# Designing an antibody Fv against a bacterial DUF4170 domain-containing protein

Target sequence: MTRYWVVGGEYQDTQFDQPAPGTAVRRFGPYDSREDAKAKWQELAWSTVDNAHARFRIEAEKDQSPQSFWVVGGSYRDTSFREPASGKEQWFGPFESYDEAKAEWQKRAWATVDDAMSRFRIEILNGTERPKGA

Starting Fv, heavy and light variable domains: VH: QVQLQQSGAELMKPGASVKISCKSTGYTSSYDTIEWIKQRPGHGLEWIGEIIPAFSFANYNEKFKGKATFTADTSSNTAYMQLSSLTFEDSAVYYCARVGQTRSPGIMAYWGQGTSVTVSS VL: DIVMTQSPSSLSASLGGRVTITCKASQDIERYLGWYQHRPGKGPRLLIHYGSRLHPGIPSRFSGGGSGRDYSFNISNLEPEDIATYYCLQVSKGNTFGGGTKLEIK

Predicted structure:
């Protein structure tokens, strides 16, 4: 679940990198949706419309859900690698670590190195995402 | 045909931060891994870490955690490395590299020209 | 972490001669290893990948071999442009460069 914050305040100048003397960057939230954060952002933006040194932005909270790593690809119809030859890309995984996925990727890439129509990539899914075509 | 162009040399003071860019041209994909490498004068090549731009997924050599931060802008095909809290030991040439896809899978096949960072008082 | 031990750290050879450089990995790296040439003022250049596979456009006087933990790299018929530092790189787990071998031609 992604949470959102509205972050900002009054800054020393219009570079918006250092807070004005005697002030600190302010944080409002968390909000469960970007729309709720936007509502707060608009309120703050309008309340400070006459202050050229005031600026606010919406920040998404860092996603802390476990990642899964996948090796995806196979044989394609041509070297644009847009259309799988068999209709669907192959998905190998999930892997808990990048290192495990990289090892599988290397294995498959080298096994098909002489096939110009084969290509593989690493896909990283967040914990609730499901593989396409699974 | 893939080419990597790095930003120019930097002269920095201790304690500052610097951001180095690496722009890819030619056929590229945001799924391709971009590698970062350090070479101090009189020393060999040292792997700093890597980023997959499509996911903003960075994997760091433990030695450089807290020192280096990777970002990427997929719309401009540009990867960035920021070095923080610079010390004299950060004086080096820094390279970016792109991992090969077809004839050299998994190996750093394409390299930038290098960016010299000099940290002096 | 995989440690790469590259030998020798420097060597000197004659034009037209032959040199051998070795890398030993701290564990089996399954030939996921490349060899690079690094000339001053330029980016490194890939010569050999997958332990022994010649990169396109590289002269056949460059060669590599080995498996498991033990890898070798050879240059035959040395030319003046071969003056460089040479590195192995393992990419099996993480990425680790060997310490480098500085080649001079006397």
């Amino acid at each position: 679940m992604t949470r959102y914050w509205v972050v900002g305040g009054e800054y020393q100048d219009t570079q918006f990198d250092q807070p004005a003397p005697g002030t600190a960057v302010r944080r409002f939230g968390p909000y469960d949706s970007r729309e709720d954060a936007k509502a707060k952002w608009q309120e703050l933006a309008w309340s400070t419309v006459d202050n050229a040194h005031a600026r606010f932005r919406i920040e998404a909270e860092k996603d802390q859900s476990p990642q899964s790593f996948w090796v995806v690809g196979g044989s394609y119809r041509d070297t644009s690698f847009r259309e799988p030859a068999s209709g669907k890309e192959q998905w190998f995984g999930p892997f808990e670590s990048y290192d495990e996925a990289k090892a599988e990727w290397q294995k498959r890439a080298w096994a098909t190195v002489d096939d110009a129509m084969s290509r593989f990539r690493i896909e990283i899914l967040n914990g609730t995402e499901r593989p396409k075509g699974a | 045909q893939v080419q990597l162009q790095q930003s120019g040399a930097e002269l920095m003071k201790p304690g500052a931060s610097v951001k180095i860019s690496c722009k890819s041209t030619g056929y590229t994909s945001s799924y391709d891994t971009i590698e970062w490498i350090k070479q101090r004068p009189g020393h060999g090549l040292e792997w700093i870490g890597e980023i997959i731009p499509a996911f903003s997924f960075a994997n760091y050599n433990e030695k450089f955690k807290g020192k280096a931060t990777f970002t990427a802008d997929t719309s401009s095909n540009t990867a960035y490395m920021q070095l923080s809290s610079l010390t004299f030991e950060d004086s080096a040439v820094y390279y970016c590299a792109r991992v090969g896809q077809t004839r050299s899978p998994g190996i750093m096949a394409y390299w930038g020209q290098g960016t010299s960072v000099t940290v002096s008082s | 972490d995989i440690v790469m031990t590259q030998s020798p750290s420097s060597l000197s050879a004659s034009l037209g001669g032959r040199v051998t450089i070795t890398c030993k990995a701290s564990q089996d790296i399954e030939r996921y290893l490349g060899w690079y040439q690094h000339r001053p003022g330029k980016g490194p250049r890939l010569l050999i990948h997958y332990g022994s596979r010649l990169h396109p456009g590289i002269p056949s006087r460059f060669s590599g071999g080995g498996s498991g933990r033990d890898y070798s790299f050879n240059i035959s018929n040395l030319e003046p442009e071969d003056i460089a530092t040479y590195y192995c790189l393992q990419v099996s787990k993480g990425n680790t460069f060997g310490g480098g071998t500085k080649l001079e031609i006397k």

The site on this DUF4170 domain-containing protein spans a helix, running through Tyr98, Trp105, Gln106 and Trp110, and a neighboring strand carrying Arg121 to Ile124. At the start, the heavy-chain CDR-H1 and CDR-H2 loops cover the strand and Tyr98, while CDR-H3 and the light chain gather around Trp110. Numbering is sequential along each chain.

All structures and binding changes here are a computer model's predictions, not experimental observations. Each variant is built on and compared with the baseline, the best design up to that point.

## CDR-H1 and CDR-H2 along the target strand

The first variant changes heavy-chain Tyr31 to Leu. The tyrosine lies against target Arg121 and Glu123 and hydrogen bonds to the glutamate. Predicted binding is essentially unchanged, and the baseline stays. Leucine only grazes those residues, and heavy-chain Asn59 and Pro105 lose some packing. New hydrogen bonds may compensate, from the light-chain backbone to target Lys102 and from heavy-chain Arg103 to the target Val113 backbone.

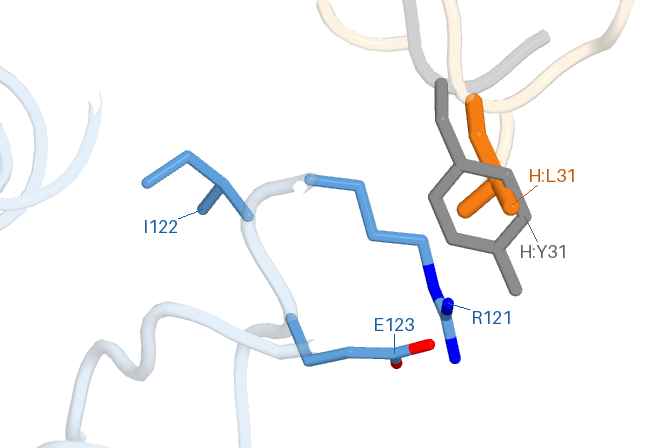
Heavy-chain Tyr31 to Leu beside target Arg121, Ile122 and Glu123, with the old side chain gray, the new one orange and the target blue. These views use one predicted model apiece and draw its polar contacts as dashes; the text goes by what most predictions agree on, which may be fewer bonds.

The next variant combines heavy-chain Tyr31 to Glu with heavy-chain Phe55 to Thr. Both aromatic rings touch target Glu123, with Tyr31 also meeting Arg121 and Phe55 meeting Ile124. The pair is predicted to diminish binding and is dropped. The model cannot place this variant reliably, so its contacts are unknown. Losing both rings and putting a negative charge near Glu123 are plausible costs, but neither substitution can be singled out.

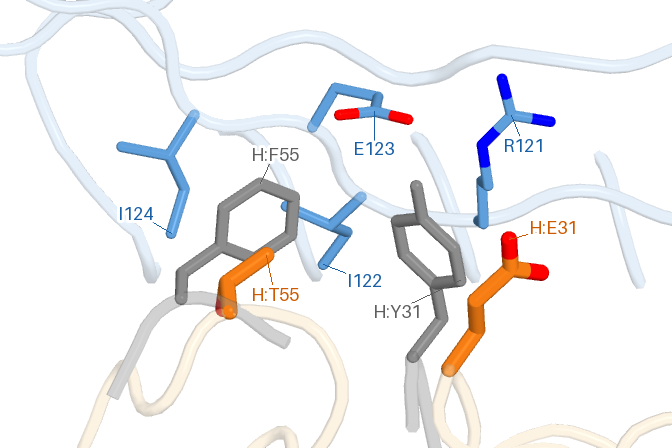
Heavy-chain Tyr31 to Glu and Phe55 to Thr, with target Arg121, Ile122, Glu123 and Ile124.

Another pairing is heavy-chain Ser29 to Asp with heavy-chain Phe55 to His. The serine has no stable target contact, while the phenylalanine rests on target Glu123 and Ile124. This variant is predicted to boost binding and becomes the baseline. Asp29 forms a salt bridge with target Arg119. His55 retains the packing and adds hydrogen bonds to Glu123 and the Ile124 backbone, while heavy-chain Gln101 settles against target Trp105. Charge pairing and a ring with polar nitrogens both seem suited to this surface, though their shares of the gain cannot be separated.

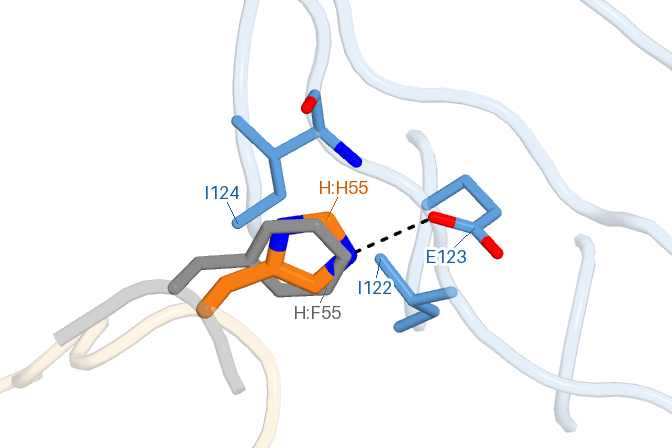
Heavy-chain Phe55 to His, with target Ile122, Glu123 and Ile124.

Nearby, heavy-chain Ile52 touches target Tyr98 and Ile122, and the substitution is Ile52 to Met. Predicted binding is improved, so methionine is carried forward. It contacts Ile122 but leaves Tyr98, as does heavy-chain Glu50 in its packing, while heavy-chain Gln101 gains a hydrogen bond to target Trp105. The contacts alone do not clearly explain the gain. Perhaps the longer, unbranched side chain fits Ile122 more comfortably and lets the Fv settle differently.

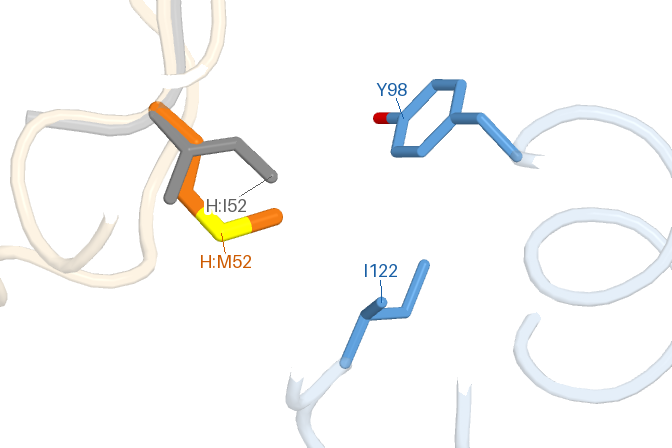
Heavy-chain Ile52 to Met near target Tyr98 and Ile122, with the old binder overlaid on the new pose.

## Around the target's Trp105 and Trp110

Light-chain His49 is a framework residue lying against target Trp110. Changing His49 to Val is predicted to be tolerated, with no clear benefit, so histidine stays. Valine still contacts the tryptophan, suggesting that nonpolar contact is enough here. Elsewhere, heavy-chain Tyr27 engages target Arg119 as heavy-chain Thr102 leaves it, and the hydrogen bond from heavy-chain Gln101 to target Trp105 disappears.

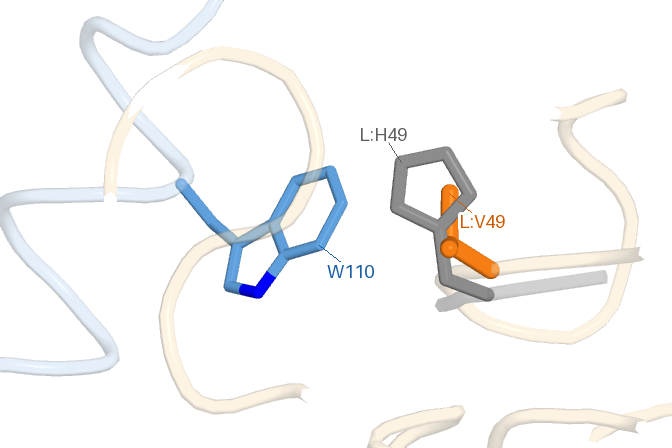
Light-chain His49 to Val, with target Trp110.

The following variant joins heavy-chain Ser30 to Ala with heavy-chain Gln101 to Met. Ser30 makes no lasting contact, whereas Gln101 both touches and hydrogen bonds to target Trp105. Predicted binding is about the same, and neither is kept. Ala30 remains uninvolved. Met101 gives up the hydrogen bond but lies along target Trp105, Arg119 and Arg121, possibly an even exchange of polar contact for packing.

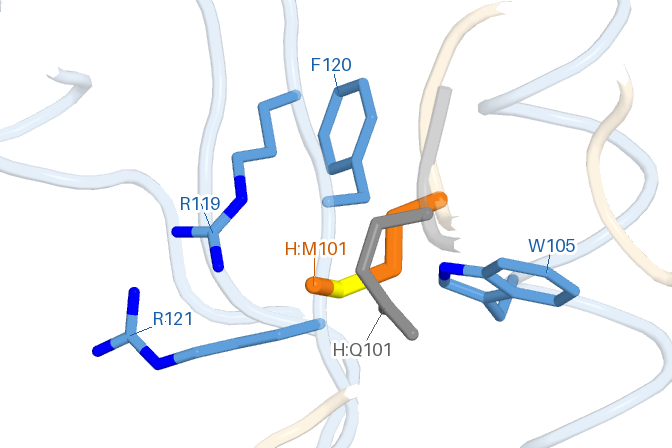
Heavy-chain Gln101 to Met, with target Trp105, Arg119, Phe120 and Arg121.

Further along CDR-H3, heavy-chain Ile107 only brushes target Trp110. The substitution Ile107 to Phe is expected to enhance affinity, and it joins the baseline. Phenylalanine packs against Trp110, with no other contact changes. Its larger, flat ring probably closes a gap beside the indole that isoleucine leaves open.

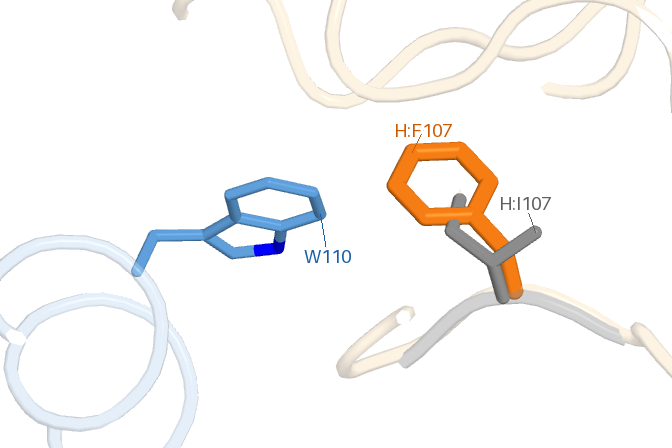
Heavy-chain Ile107 to Phe beside target Trp110, with the old binder overlaid on the new pose.

Heavy-chain Gln101 to Met now appears alone. In this baseline the glutamine hydrogen bonds to target Trp105 and rests against both it and Arg119. Predicted binding is effectively unchanged, so glutamine remains. Methionine again spans Trp105, Arg119 and Arg121. Heavy-chain Pro105 picks up target Val113 and light-chain Lys93 picks up target Asp99, while heavy-chain Thr102 loses target Phe81. The glutamine's hydrogen bond appears replaceable by a similarly sized nonpolar side chain.

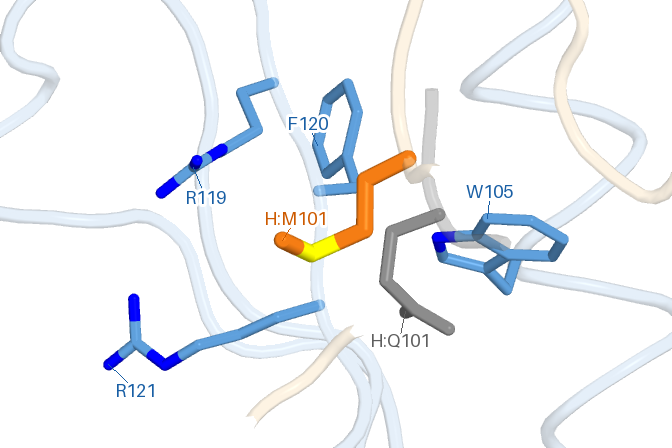
Heavy-chain Gln101 to Met among target Trp105, Arg119, Phe120 and Arg121.

Heavy-chain Arg103 makes only glancing contact with target Trp110 and Val113. Reversing its charge, Arg103 to Glu, is predicted to be neutral and is not adopted. Glutamate just skims Val113. Neither side chain has a charged partner on the target, which probably explains the indifference.

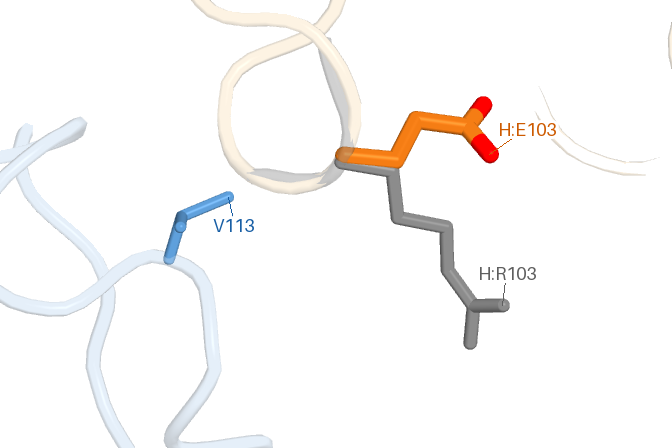
Heavy-chain Arg103 to Glu, with target Val113.

## CDR-H2 and CDR-H3 across the strand and helix

Back at the strand, heavy-chain His55 packs against target Glu123 and Ile124, hydrogen bonding to the former and to the backbone of the latter. With His55 to Ser, predicted binding is reduced, and histidine is retained. Serine scarcely reaches Ile124, and heavy-chain Met52 also loses target Ile122. Polarity alone seems insufficient: the side chain apparently needs the size to reach the strand and cover it.

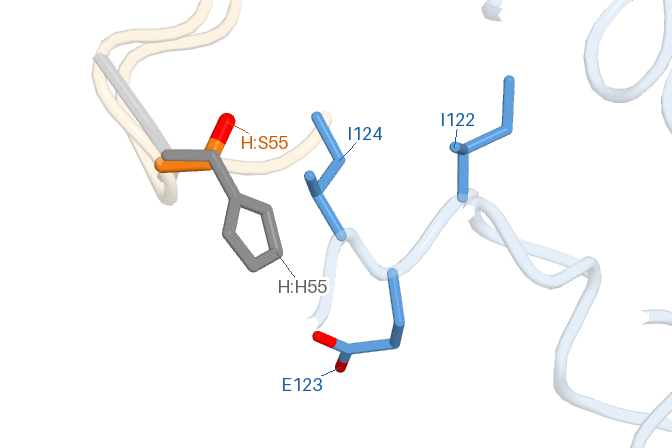
Heavy-chain His55 to Ser, with target Ile122, Glu123 and Ile124.

Heavy-chain Thr102 sits against target Phe81 and Arg119. The substitution Thr102 to Phe is predicted to be damaging and is discarded. The ring finds no stable contact, and its surroundings rearrange. Heavy-chain Gln101 loses its hydrogen bond to target Trp105, heavy-chain Pro105 leaves that tryptophan, and light-chain Val91 loses its backbone hydrogen bond to target Gln106. New contacts from heavy-chain Tyr27 to target Arg119, and from Gln101 to target Ala109 and Ser118, evidently do not compensate. Phenylalanine is probably too bulky for the space threonine occupies.

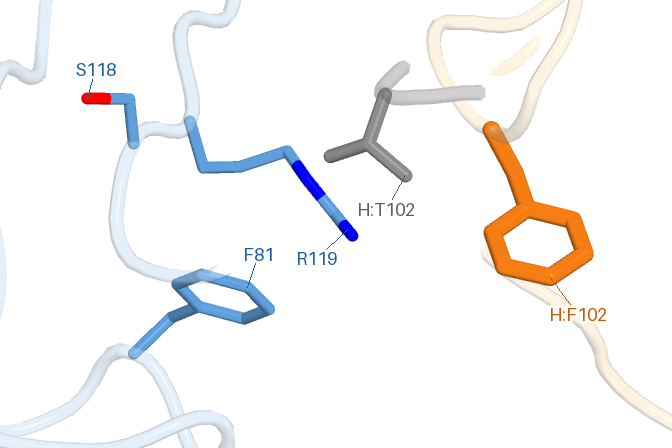
Heavy-chain Thr102 to Phe, with target Phe81, Ser118 and Arg119.

Heavy-chain Met52, which contacts target Ile122, is next changed to Val. This variant is inferior by the score, so methionine stays. Valine touches target Tyr98 instead of Ile122. Both valine and the original isoleucine branch close to the backbone, contact Tyr98 and trail methionine, suggesting that this position prefers a longer, flexible side chain directed at Ile122.

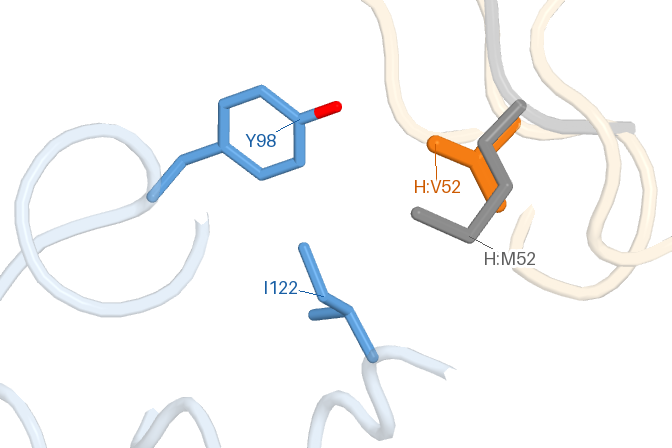
Heavy-chain Met52 to Val, with target Tyr98 and Ile122.

At heavy-chain Gly106, which lightly touches target Trp105 and Gln106, the substitution is Gly106 to Pro. It is predicted to diminish binding sharply, and glycine is kept. Proline does pack against target Trp105, Ala109 and Trp110, and heavy-chain Glu50, Met52 and Val99 gain contacts too. However, heavy-chain Thr102 loses target Phe81 and Arg119, and heavy-chain Gln101 loses its hydrogen bond to Trp105. A rigid proline directly after heavy-chain Pro105 likely forces the loop out of a shape that glycine allows. Added contacts need not mean a better fit.

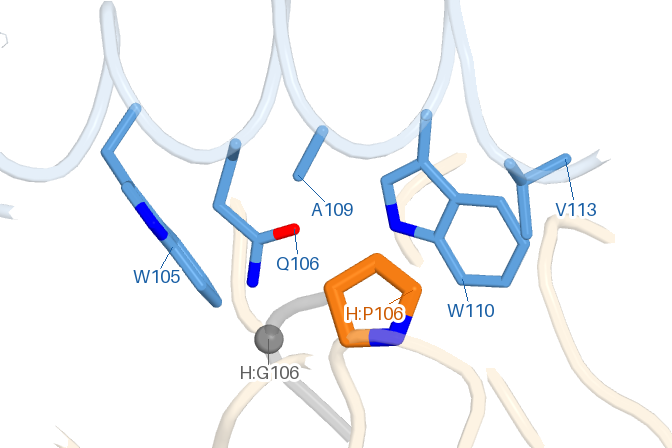
Heavy-chain Gly106 to Pro near target Trp105, Gln106, Ala109, Trp110 and Val113, with the old binder overlaid on the new pose.

## CDR-L3 and the neighboring CDR-H3

Light-chain Ser92 to Asn is combined with heavy-chain Gln101 to Met. The serine grazes target Gln106, while the glutamine contacts target Trp105 and Arg119 and hydrogen bonds to the tryptophan. Predicted binding hardly moves, and the baseline stands. Asn92 is no more engaged than serine. Met101 repeats its packing on Trp105, Arg119 and Arg121, and heavy-chain Pro105 again reaches target Val113. Since methionine alone is neutral, asparagine seems to add little.

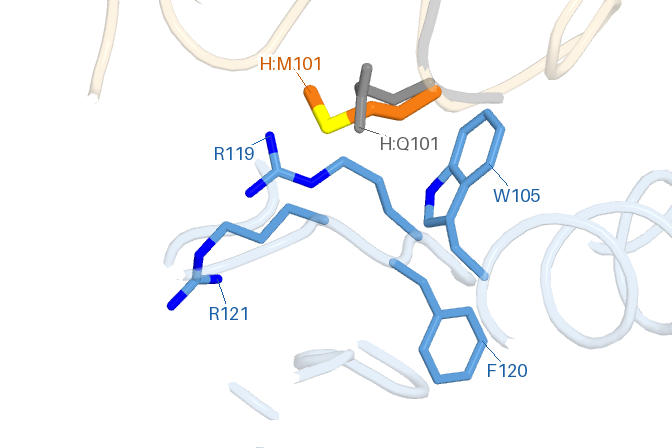
Heavy-chain Gln101 to Met, shown with target Trp105, Arg119, Phe120 and Arg121.

Light-chain Asn95 has only marginal contact with target Lys102. Changing Asn95 to Tyr is predicted to be tolerated without a clear gain, so asparagine stays. Tyrosine hydrogen bonds to Lys102, but such a bond to a flexible lysine may be worth little more than the bonds to water it replaces.

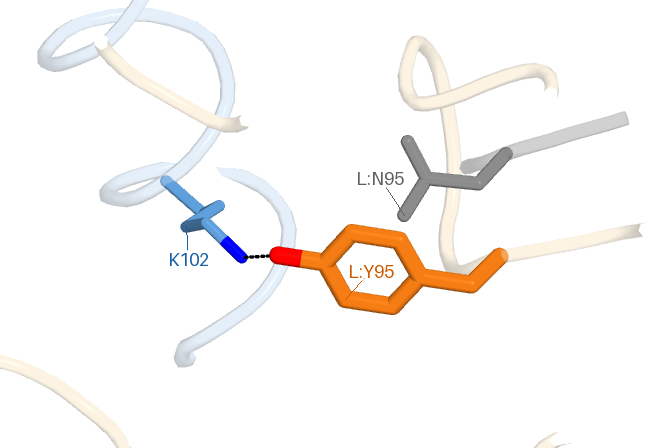
Light-chain Asn95 to Tyr, with target Lys102.

## The whole interface

The best design carries the heavy-chain substitutions Ser29 to Asp, Ile52 to Met, Phe55 to His and Ile107 to Phe, with the light chain unaltered. Its predicted binding is greatly improved over the start, although the modelled interface is only moderately certain.

Final sequences: VH: QVQLQQSGAELMKPGASVKISCKSTGYTDSYDTIEWIKQRPGHGLEWIGEIMPAHSFANYNEKFKGKATFTADTSSNTAYMQLSSLTFEDSAVYYCARVGQTRSPGFMAYWGQGTSVTVSS VL: DIVMTQSPSSLSASLGGRVTITCKASQDIERYLGWYQHRPGKGPRLLIHYGSRLHPGIPSRFSGGGSGRDYSFNISNLEPEDIATYYCLQVSKGNTFGGGTKLEIK

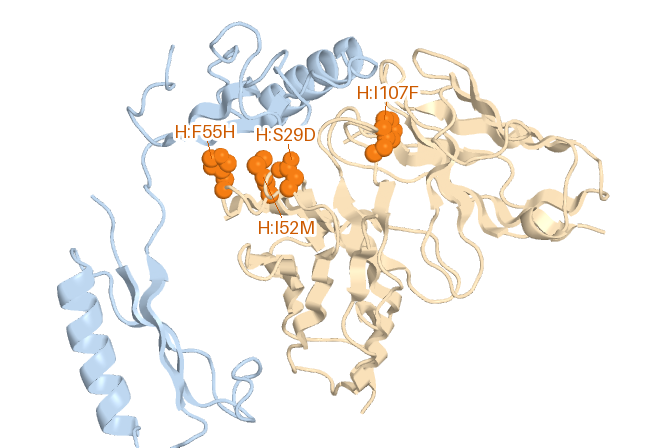
The whole final complex, with the target pale blue, the binder pale orange and side chains that differ from the start as orange spheres.

The predictions favor surrounding target Trp110 with rings. Heavy-chain Pro105 and Phe107 and light-chain Tyr32 and Tyr50 do this, joined by light-chain His49, where valine also serves, and light-chain Arg53, which pairs with target Asp114. On the strand, they favor a flexible hydrophobic residue at heavy-chain 52 for target Ile122 and a hydrogen-bonding ring at heavy-chain 55 for target Glu123 and Ile124. An acid at heavy-chain 29 complements target Arg119, though its benefit appears only together with His55. Heavy-chain Phe57 covers target Phe69, Tyr98 and Ile124 but is never varied.

The model accepts glutamine or methionine at heavy-chain 101 against target Trp105, and allows some latitude at heavy-chain 31 and 103 and light-chain 92 and 95. It disfavors small side chains at heavy-chain 52 and 55, replacing the rings at heavy-chain 31 and 55 with glutamate and threonine together, a bulky ring at heavy-chain 102 and, most strongly, proline in place of heavy-chain Gly106.